The target was RNA polymerase subunit sigma-70 from Actinomycetes, possibly a single domain of it: MADPTTSTPVELGARAAARRLADRLHPGLPDEVEAALYARGAVARPGQYADLDSLATLVVSVATLAWTVYNDLRTRAGAPRREVAVRHVEDRLVRGDALPPSLAPADRDRIIGVTVDEVLDAAARQEEQEEEQEERE

The starting antibody Fv, numbered sequentially along its heavy (H:) and light (L:) chains, was: VH: QVQLVQSGAEVKKPGASVKVSCKASGYSISSSNISWVRQAPGQGLEWMGVIFSSGRTNYAQKLQGRVTMTTDTSTSTAYMELRSLRSDDTAVYYCARIKIFALGVWGQGTTVTVSS VL: DIQMTQSPSSLSASVGDRVTITCRASEDIIGLLSWYQQKPGKAPKLLIYALDQLETGVPSRFSGSGSGTDFTLTISSLQPEDFATYYCQQYDDGRTFGQGTKLEIK

Backbone model:
């Protein structure tokens, strides 16, 4: 049985992505991603970092979509390659009107790519831990 | 605290229209996608549609042509108007804020009764 | 539109029981699926989003699982406050609710 306090691949991936993206995008990104994760669809508030709030929301949205894609495809067809996961994530971001219109394409691609990478890594590690636990039991 | 506060109960006759408001407090509606859901007495939840922060809308097919969803960013208020009311439109109408694709924050509901 | 069918339509259970509610989609979805709890006279409350992600403040006795077309909400040890009606919703293509499952005290 999973420990109820264990972080999920969404949480792990989003946090790791925020740390990797902070230097290139905004040093406050990790703190805003924590706020977005804690609030889950965070209160949109005006602030000194309005575009930062949009970036954090995008990171969490990408993490959520990446996990959903990974989990579904893994059970049906095997763990998806990064490129496949990115395509599915992008489709849903467009369909859900979740891409900030002022975000430069290069920054969008970096956020999506880094965040998908980190979620897929966290999902793979969680699966390995679950297999090891089942073998000991 | 994030809340959605809806307008009060309405009683309407068949053929009339109703416009329900949904005011956001604790955040700006201009960055939110708002979904509308209704529930007839003793029945389950029925998705009505969504208005995206961009102003785009996507309505449930059975309501297409009778429903209009709008927002007023200056007052942080979303609106749902249902026209050509019928008795089977009697329901509690909810607004809900889309939160990472799910409906994370719900208004308290607005009862609309359509009777002769 | 993707149709969501819940089963059972209602069930009776005792405090402490393990309860399972299922939701079936009319076609494959990628697990963009949420679960809601609704008590009489109240708005629904989000329990689980994105298949298995618990909303903040939701007790860990709630869990979600599934893939493809078959999805499950599990309550591992039923508490008195868990007696309610439960709805699934898919949001992969459109947004469609299941018809609900009423969970009553035995």

All structures and outcomes below were predicted computationally, and none was measured in an experiment.

The first round tried L:Asp28Glu, which was predicted to bind about as well as the starting design. In CDR-L1, the aspartate had rested against Arg76 of the target (whose residues carry no prefix) and formed a salt bridge with it. The longer glutamate kept the bridge but lost the packing, while the pose shifted and H:Tyr27 met the target's Tyr49. Either acid apparently suited the arginine. The starting design remained the reference, the best so far and the basis for the next round.

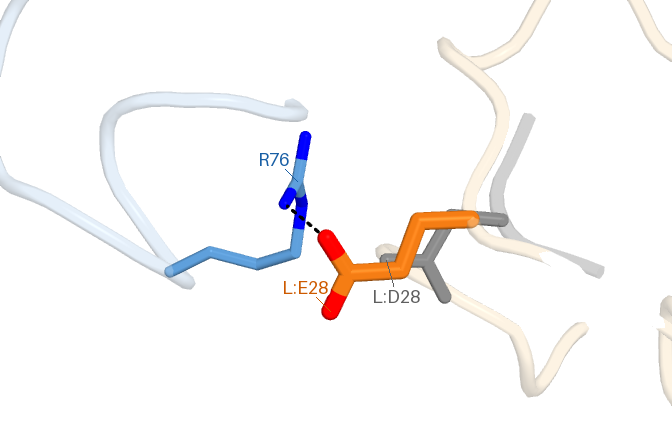
L:Asp28Glu beside the target's Arg76, with the old side chain in gray, the new one in orange and target residues in blue. In every panel, a dashed line is a polar contact in that particular model; the text counts only contacts that most of the models share.

Round 2 combined H:Ser28Thr/H:Phe52Tyr/L:Asp92Tyr and was predicted to bind far worse. In the reference, H:Ser28 had grazed Ala44, H:Phe52 in CDR-H2 had lain against Gly96 and Asp97, and L:Asp92 in CDR-L3 had formed salt bridges with Arg92 and Arg95. The variant could not be placed reliably on the target. Removing the acid was a plausible cause, though this round alone could not separate the replacements.

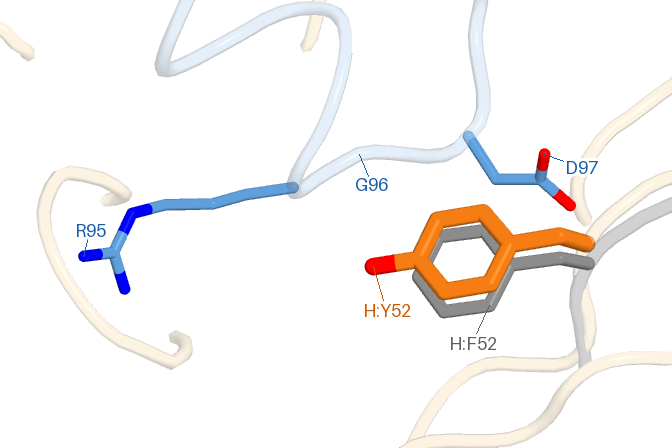
H:Phe52Tyr with the target's Arg95, Gly96 and Asp97.

With L:Ile30Thr in round 3, predicted binding became much worse. This CDR-L1 isoleucine had packed against Thr68, Asp72 and Arg92 on the target's helices, and no dependable pose emerged with threonine. Even charged residues offer nonpolar surface along their side chains, and the smaller, more polar threonine probably covered that surface less well.

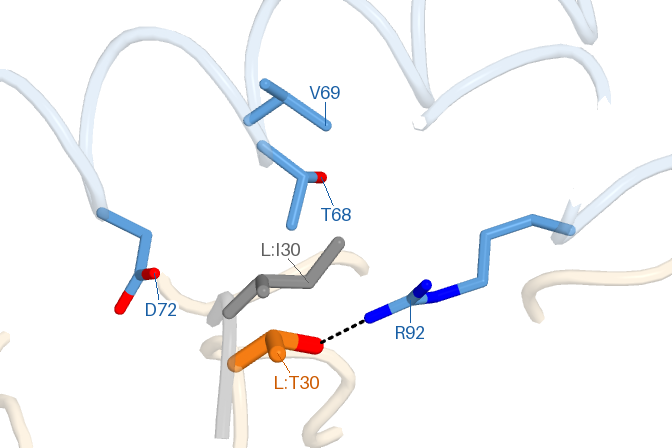
L:Ile30Thr among the target's Thr68, Val69, Asp72 and Arg92.

Round 4 tested H:Ser28Thr alone, and the variant was predicted to bind better. The serine in CDR-H1 had only brushed Ala44, and the threonine made no lasting contact with the target, although the pose shifted. Its branched side chain may have influenced the loop's shape, but direct contacts did not explain the gain. This design became the reference.

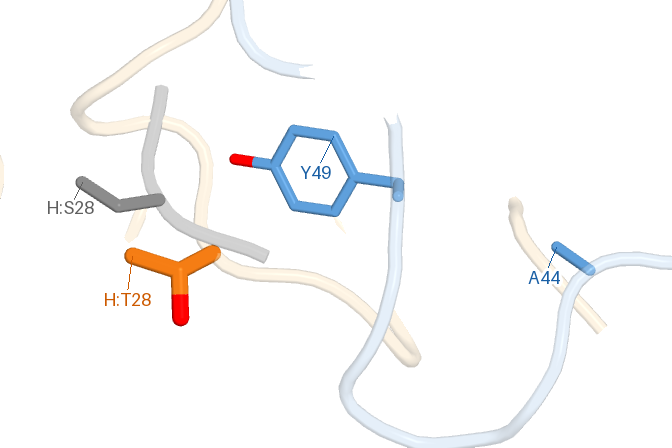
H:Ser28Thr with the target's Ala44 and Tyr49.

H:Ser30Asp/H:Ile100Leu/L:Ala50Glu followed in round 5 and was predicted to bind far worse. H:Ser30 had lacked a steady partner, H:Ile100 in CDR-H3 had pressed against Thr64, and L:Ala50 in CDR-L2 had lightly touched Thr64 and Thr68. A larger, charged residue beside that helix, or different branching in CDR-H3, might have spoiled the fit. Without a trustworthy pose, neither idea could be checked.

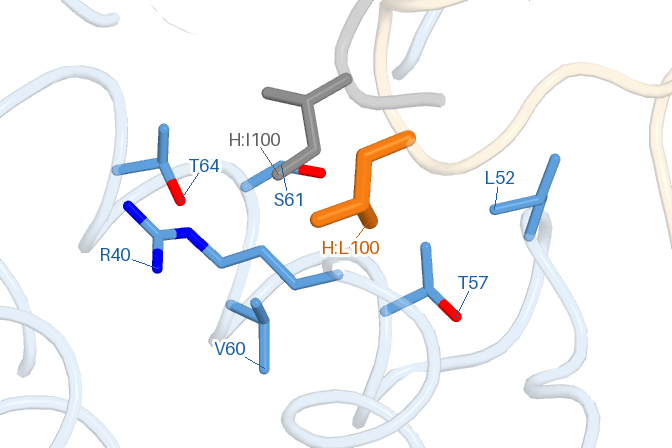
H:Ile100Leu with target residues including Val60, Ser61 and Thr64.

Round 6 isolated L:Asp92Tyr, for which the prediction was much worse binding. The aspartate had paired with Arg92 and Arg95, and its backbone had hydrogen-bonded to Arg95. The tyrosine variant gave no credible complex, suggesting that a bulky neutral ring could not stand in for a compact acid beside these arginines. This replacement could by itself have accounted for the result of round 2.

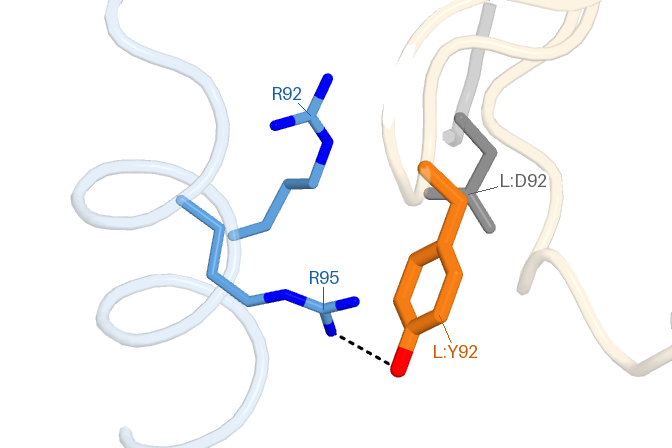
L:Asp92Tyr beside the target's Arg92 and Arg95.

In round 7, L:Ile29Arg was predicted to bind far worse. The isoleucine had made no consistent target contact, and the variant's placement was uncertain, so contacts offered no explanation. This position often points inward and supports CDR-L1. A long, charged side chain may therefore have disturbed the loop that presented L:Asp28 and L:Ile30 to the target.

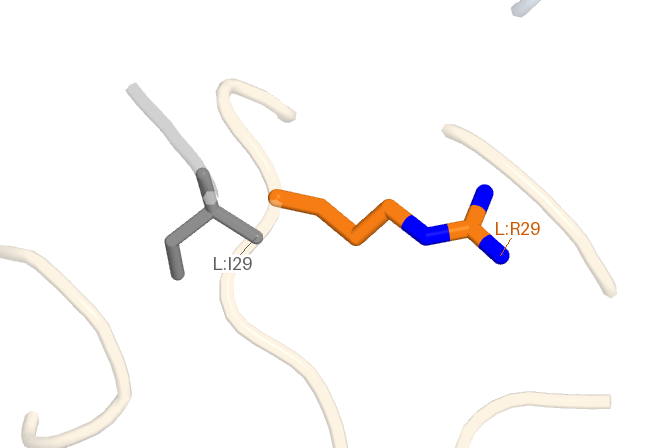
L:Ile29Arg, with no target residue near enough to be drawn.

Round 8 introduced H:Ser54Tyr/L:Ile30Glu/L:Gln53Met, and modelled binding worsened sharply. H:Ser54 in CDR-H2 had hydrogen-bonded to Asp97, L:Ile30 had leaned on Asp72 and Arg92, and L:Gln53 in CDR-L2 had lain against Trp67. The new contacts could not be established. Glutamate might have been repelled by Asp72, consistent with the preference for a nonpolar residue suggested by round 3, but the other replacements also altered contacting side chains.

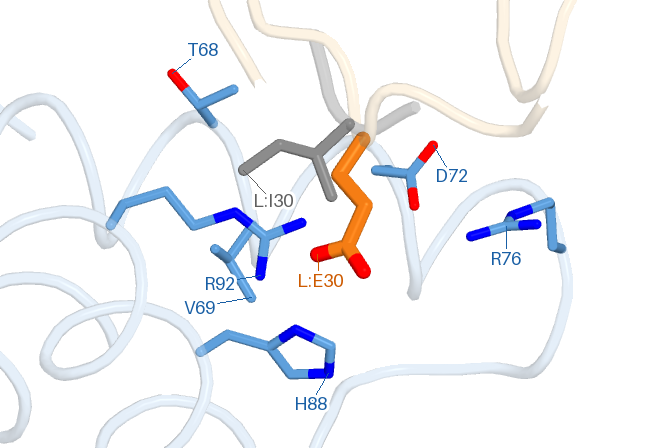
L:Ile30Glu, with the variant laid onto the earlier design's pose, among target residues including Asp72, His88 and Arg92.

The combination in round 9, H:Ser31Asp/H:Lys99Arg/L:Asp92Gln, was predicted to bind much worse. H:Ser31 had skimmed Asp53, while H:Lys99 in CDR-H3 had packed against Arg40 and hydrogen-bonded to its backbone. No reliable pose was found. Possible causes included placing an acid near Asp53, enlarging the basic group beside Arg40, and removing the charge with which L:Asp92 had held Arg92 and Arg95.

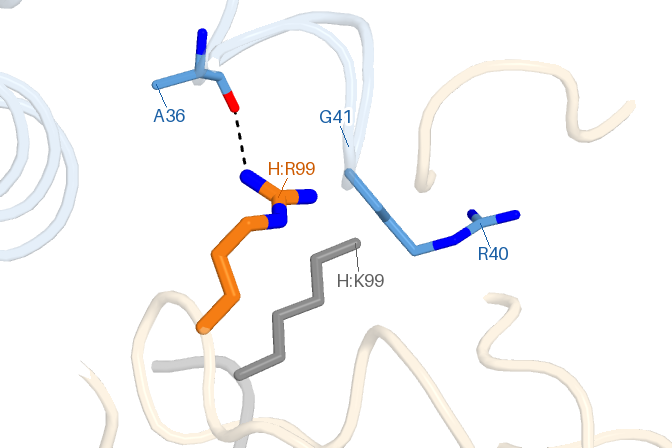
H:Lys99Arg with the target's Ala36, Arg40 and Gly41.

For H:Asn33Tyr in round 10, the prediction was worse binding. The CDR-H1 asparagine had scarcely reached Gly96, whereas tyrosine packed against Leu52 and hydrogen-bonded to the backbone of Asp97. These added contacts did not explain the decline. Fitting the large ring beside the target's loops may have cost more than the new interactions returned.

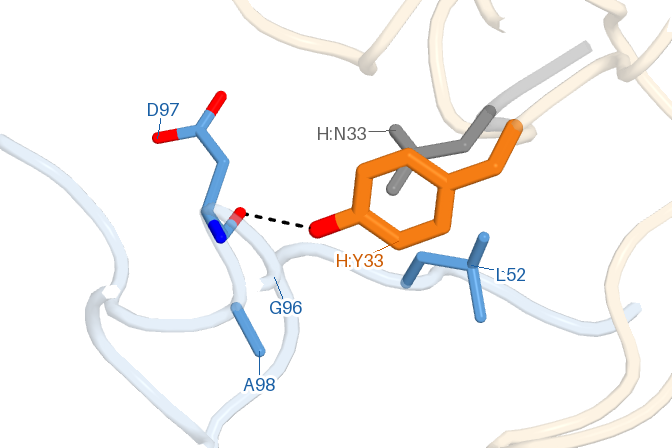
H:Asn33Tyr among the target's Leu52, Gly96, Asp97 and Ala98.

Round 11 brought together H:Ser31His/L:Asp28Glu/L:Gly31His, a variant predicted to bind far worse. H:Ser31 and L:Gly31 had made only glancing contact with Asp53 and Thr68, respectively, and L:Asp28 had bridged to Arg76. The variant had no well-defined position on the target. Because the glutamate had been tolerated in round 1, suspicion fell on the histidines, either of which might have crowded a space suited to a small residue.

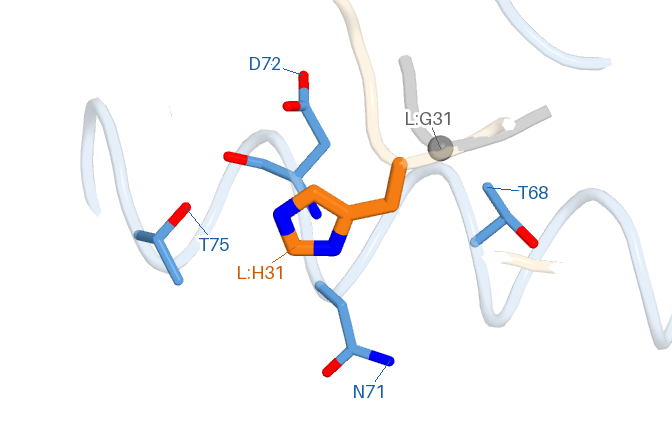
L:Gly31His with the target's Thr68, Asn71, Asp72 and Thr75.

H:Lys99Asn, in round 12, left predicted binding essentially unchanged. The shorter asparagine gave up the lysine's packing and hydrogen bond with Arg40 and found no regular partner. Meanwhile, neighbouring H:Ile100 gained contact with Leu65 and Gly96. The losses and gains may have balanced, and the round 4 design stayed the reference.

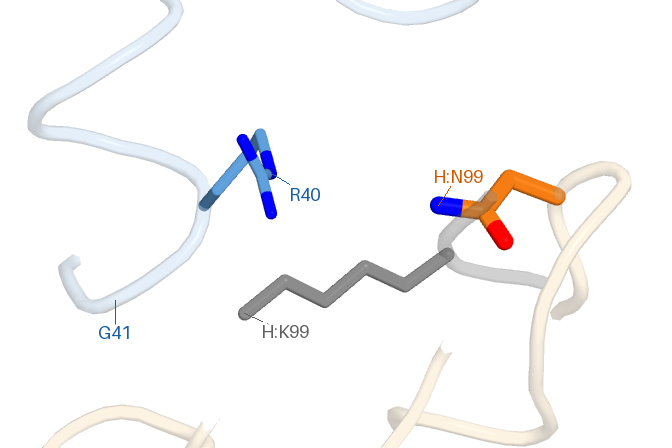
H:Lys99Asn beside the target's Arg40 and Gly41.

Round 13 tried H:Tyr27Met/H:Asn33Tyr/L:Ala50Thr, which was predicted to bind much worse. In the reference, H:Tyr27 had no stable target contact, H:Asn33 just reached Gly96, and L:Ala50 grazed Thr64 and Thr68. The new complex was too uncertain to interpret. H:Asn33Tyr had been unfavorable alone and probably contributed, while the larger decline suggested a further cost from one or both companions.

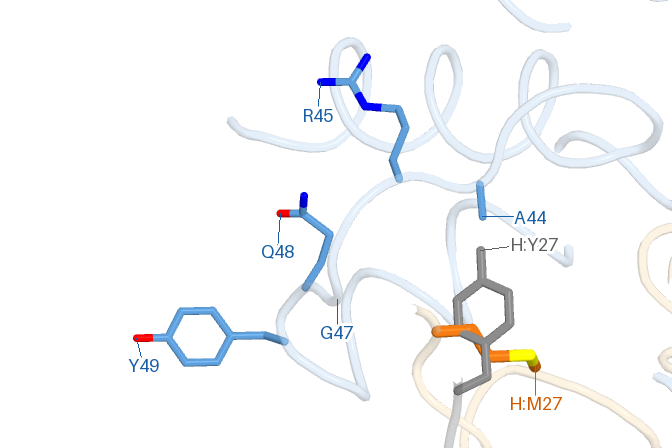
H:Tyr27Met with target residues including Ala44, Arg45 and Tyr49.

After H:Tyr27Asn/H:Arg56Asn/L:Thr56Tyr in round 14, binding was expected to be about the same. H:Asn27 brushed Pro46, H:Asn56 touched Asp97 as lightly as the arginine had, and L:Tyr56 exchanged the threonine's marginal contact with Arg40 for one with Tyr38. Elsewhere, L:Gln53 gained a hydrogen bond to Thr8 and H:Lys99 stopped packing against Arg40. The replaced positions appeared peripheral and fairly tolerant, and the reference was retained.

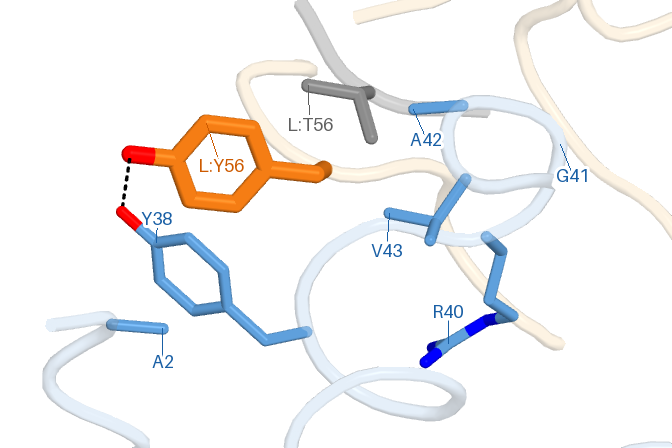
L:Thr56Tyr with target residues including Tyr38, Arg40 and Val43.

Round 15 combined H:Lys99Asn/L:Asp52Asn/L:Tyr91Phe and was predicted to bind far better. H:Asn99 lost the lysine's hold on Arg40 and only skimmed Gly41 and Ala42. In CDR-L2, L:Asp52 had lightly touched Trp67 and Asn71, and its replacement brushed only Asn71. Neither aromatic residue at L:91 in CDR-L3 engaged the target steadily. The pose shifted, with H:Ile100 now against Leu65 and Gly96, and L:Tyr49 against Gly41.

H:Lys99Asn alone had produced the same H:Ile100 contacts without a predicted benefit, so one or both light-chain replacements probably mattered, perhaps in concert with it. Removing a charge and a hydroxyl may have let the loops settle differently, but no single replacement could be credited. All three were carried into the new reference.

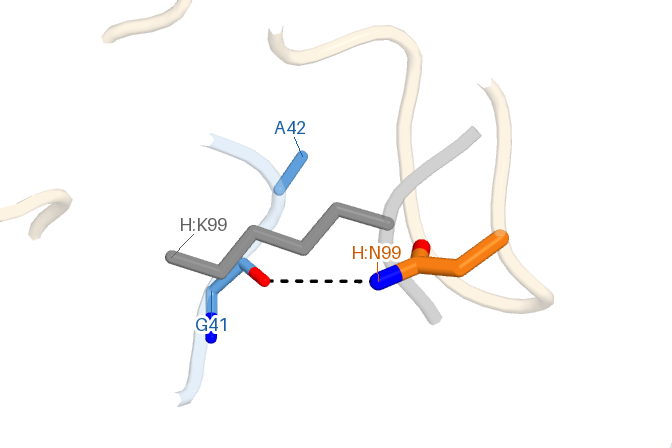
H:Lys99Asn near the target's Gly41 and Ala42, with the old binder laid onto the new pose.

With H:Arg97Trp/H:Phe101Tyr/L:Asp28Glu in round 16, computed binding was far worse. In CDR-H3, tryptophan packed against Ala42, which the arginine had hardly reached, and tyrosine kept the phenylalanine's contacts with Ser61, Thr64 and Leu65. The glutamate preserved the salt bridge to Arg76. As the pose moved, L:Ile30 gained packing against Thr68 and Asp72, and L:Tyr49 against Arg40, but H:Ile100 lost Gly96, L:Leu32 lost Arg92, and L:Ser67 lost Asp72. Extra bulk in CDR-H3 may have forced a poorer overall fit, though neither replacement there was tested alone.

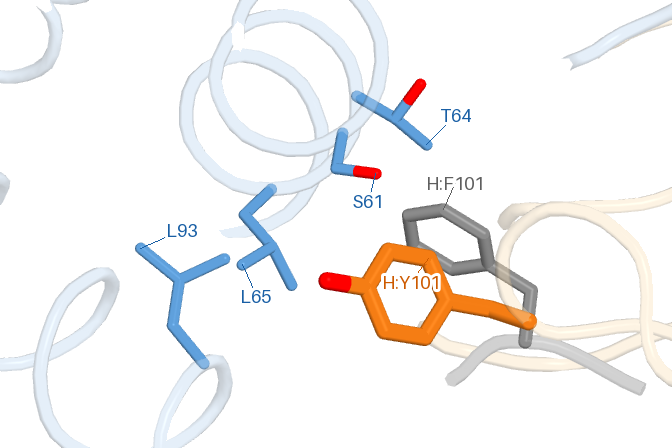
H:Phe101Tyr among the target's Ser61, Thr64, Leu65 and Leu93.

Round 17 tested L:Ala50Thr/L:Thr56Trp/L:Asp92Gln, and the variant was predicted to bind worse. L:Thr50 grazed Thr64 and Thr68 as alanine had, while L:Trp56 turned a faint contact with Arg45 into packing against Arg45 and Pro46. L:Gln92 lay against Arg92, hydrogen-bonded to it and kept the backbone bond to Arg95, but the salt bridges were gone. L:Ile30 gained Asp72 as L:Ser67 lost it, and L:Leu32 lost its packing with Leu65 and Thr68. The neutral amide seemed an incomplete substitute for the acid, although the accompanying replacements could also have contributed.

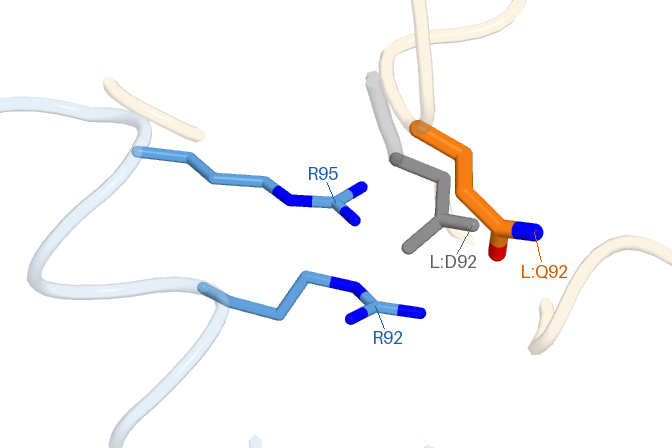
L:Asp92Gln beside the target's Arg92 and Arg95.

The best design overall came from round 15, carried H:Ser28Thr/H:Lys99Asn/L:Asp52Asn/L:Tyr91Phe, and was predicted to bind far better than the start, with a confidently modelled interface. Its sequence was: VH: QVQLVQSGAEVKKPGASVKVSCKASGYTISSSNISWVRQAPGQGLEWMGVIFSSGRTNYAQKLQGRVTMTTDTSTSTAYMELRSLRSDDTAVYYCARINIFALGVWGQGTTVTVSS VL: DIQMTQSPSSLSASVGDRVTITCRASEDIIGLLSWYQQKPGKAPKLLIYALNQLETGVPSRFSGSGSGTDFTLTISSLQPEDFATYYCQQFDDGRTFGQGTKLEIK

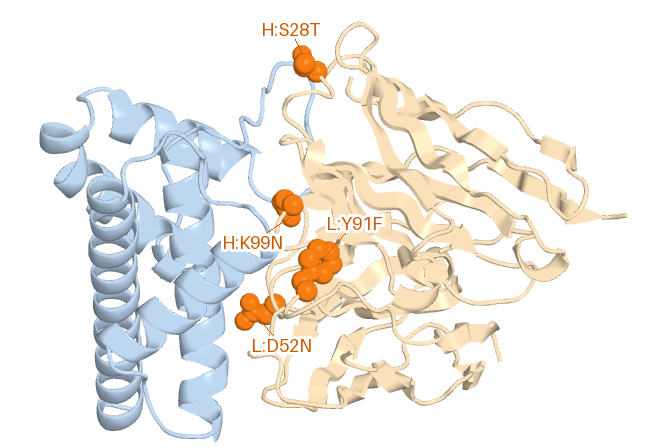
The whole final complex, with the target in pale blue, the binder in pale orange and the side chains that differ from the start as orange spheres.

Taken together, the predictions favored acidic side chains facing the arginines on the target's helices: aspartate at L:92 for Arg92 and Arg95, and aspartate at L:28 for Arg76, where glutamate alone was also tolerated. They favored nonpolar side chains across the adjoining surface, with L:Ile30 against His88 and Arg92, L:Leu32 against Leu65, Thr68 and Arg92, H:Ile100 against Leu65 and Gly96, and H:Phe101 against Ser61, Thr64 and Leu65. On the target's loops, aromatic H:Phe52 covered Gly96 and Asp97, small polar H:Ser54 hydrogen-bonded to Asp97, and L:Tyr49, L:Glu55 and H:Val105 met the stretch around Gly41 and Val43. The small framework residues L:Ser67 and L:Gly68 sat against Asp72.

The predicted gains came from modest changes at positions left with little direct contact: threonine at H:28, and asparagines at H:99 and L:52 together with phenylalanine at L:91. The predictions disfavored removing the acid at L:92, making L:30 polar, and placing arginine at L:29 or tyrosine at H:33. Less certainly, since these were tried only in combinations, they also disfavored enlarging L:Gly31, L:Ala50 or the CDR-H3 side chains.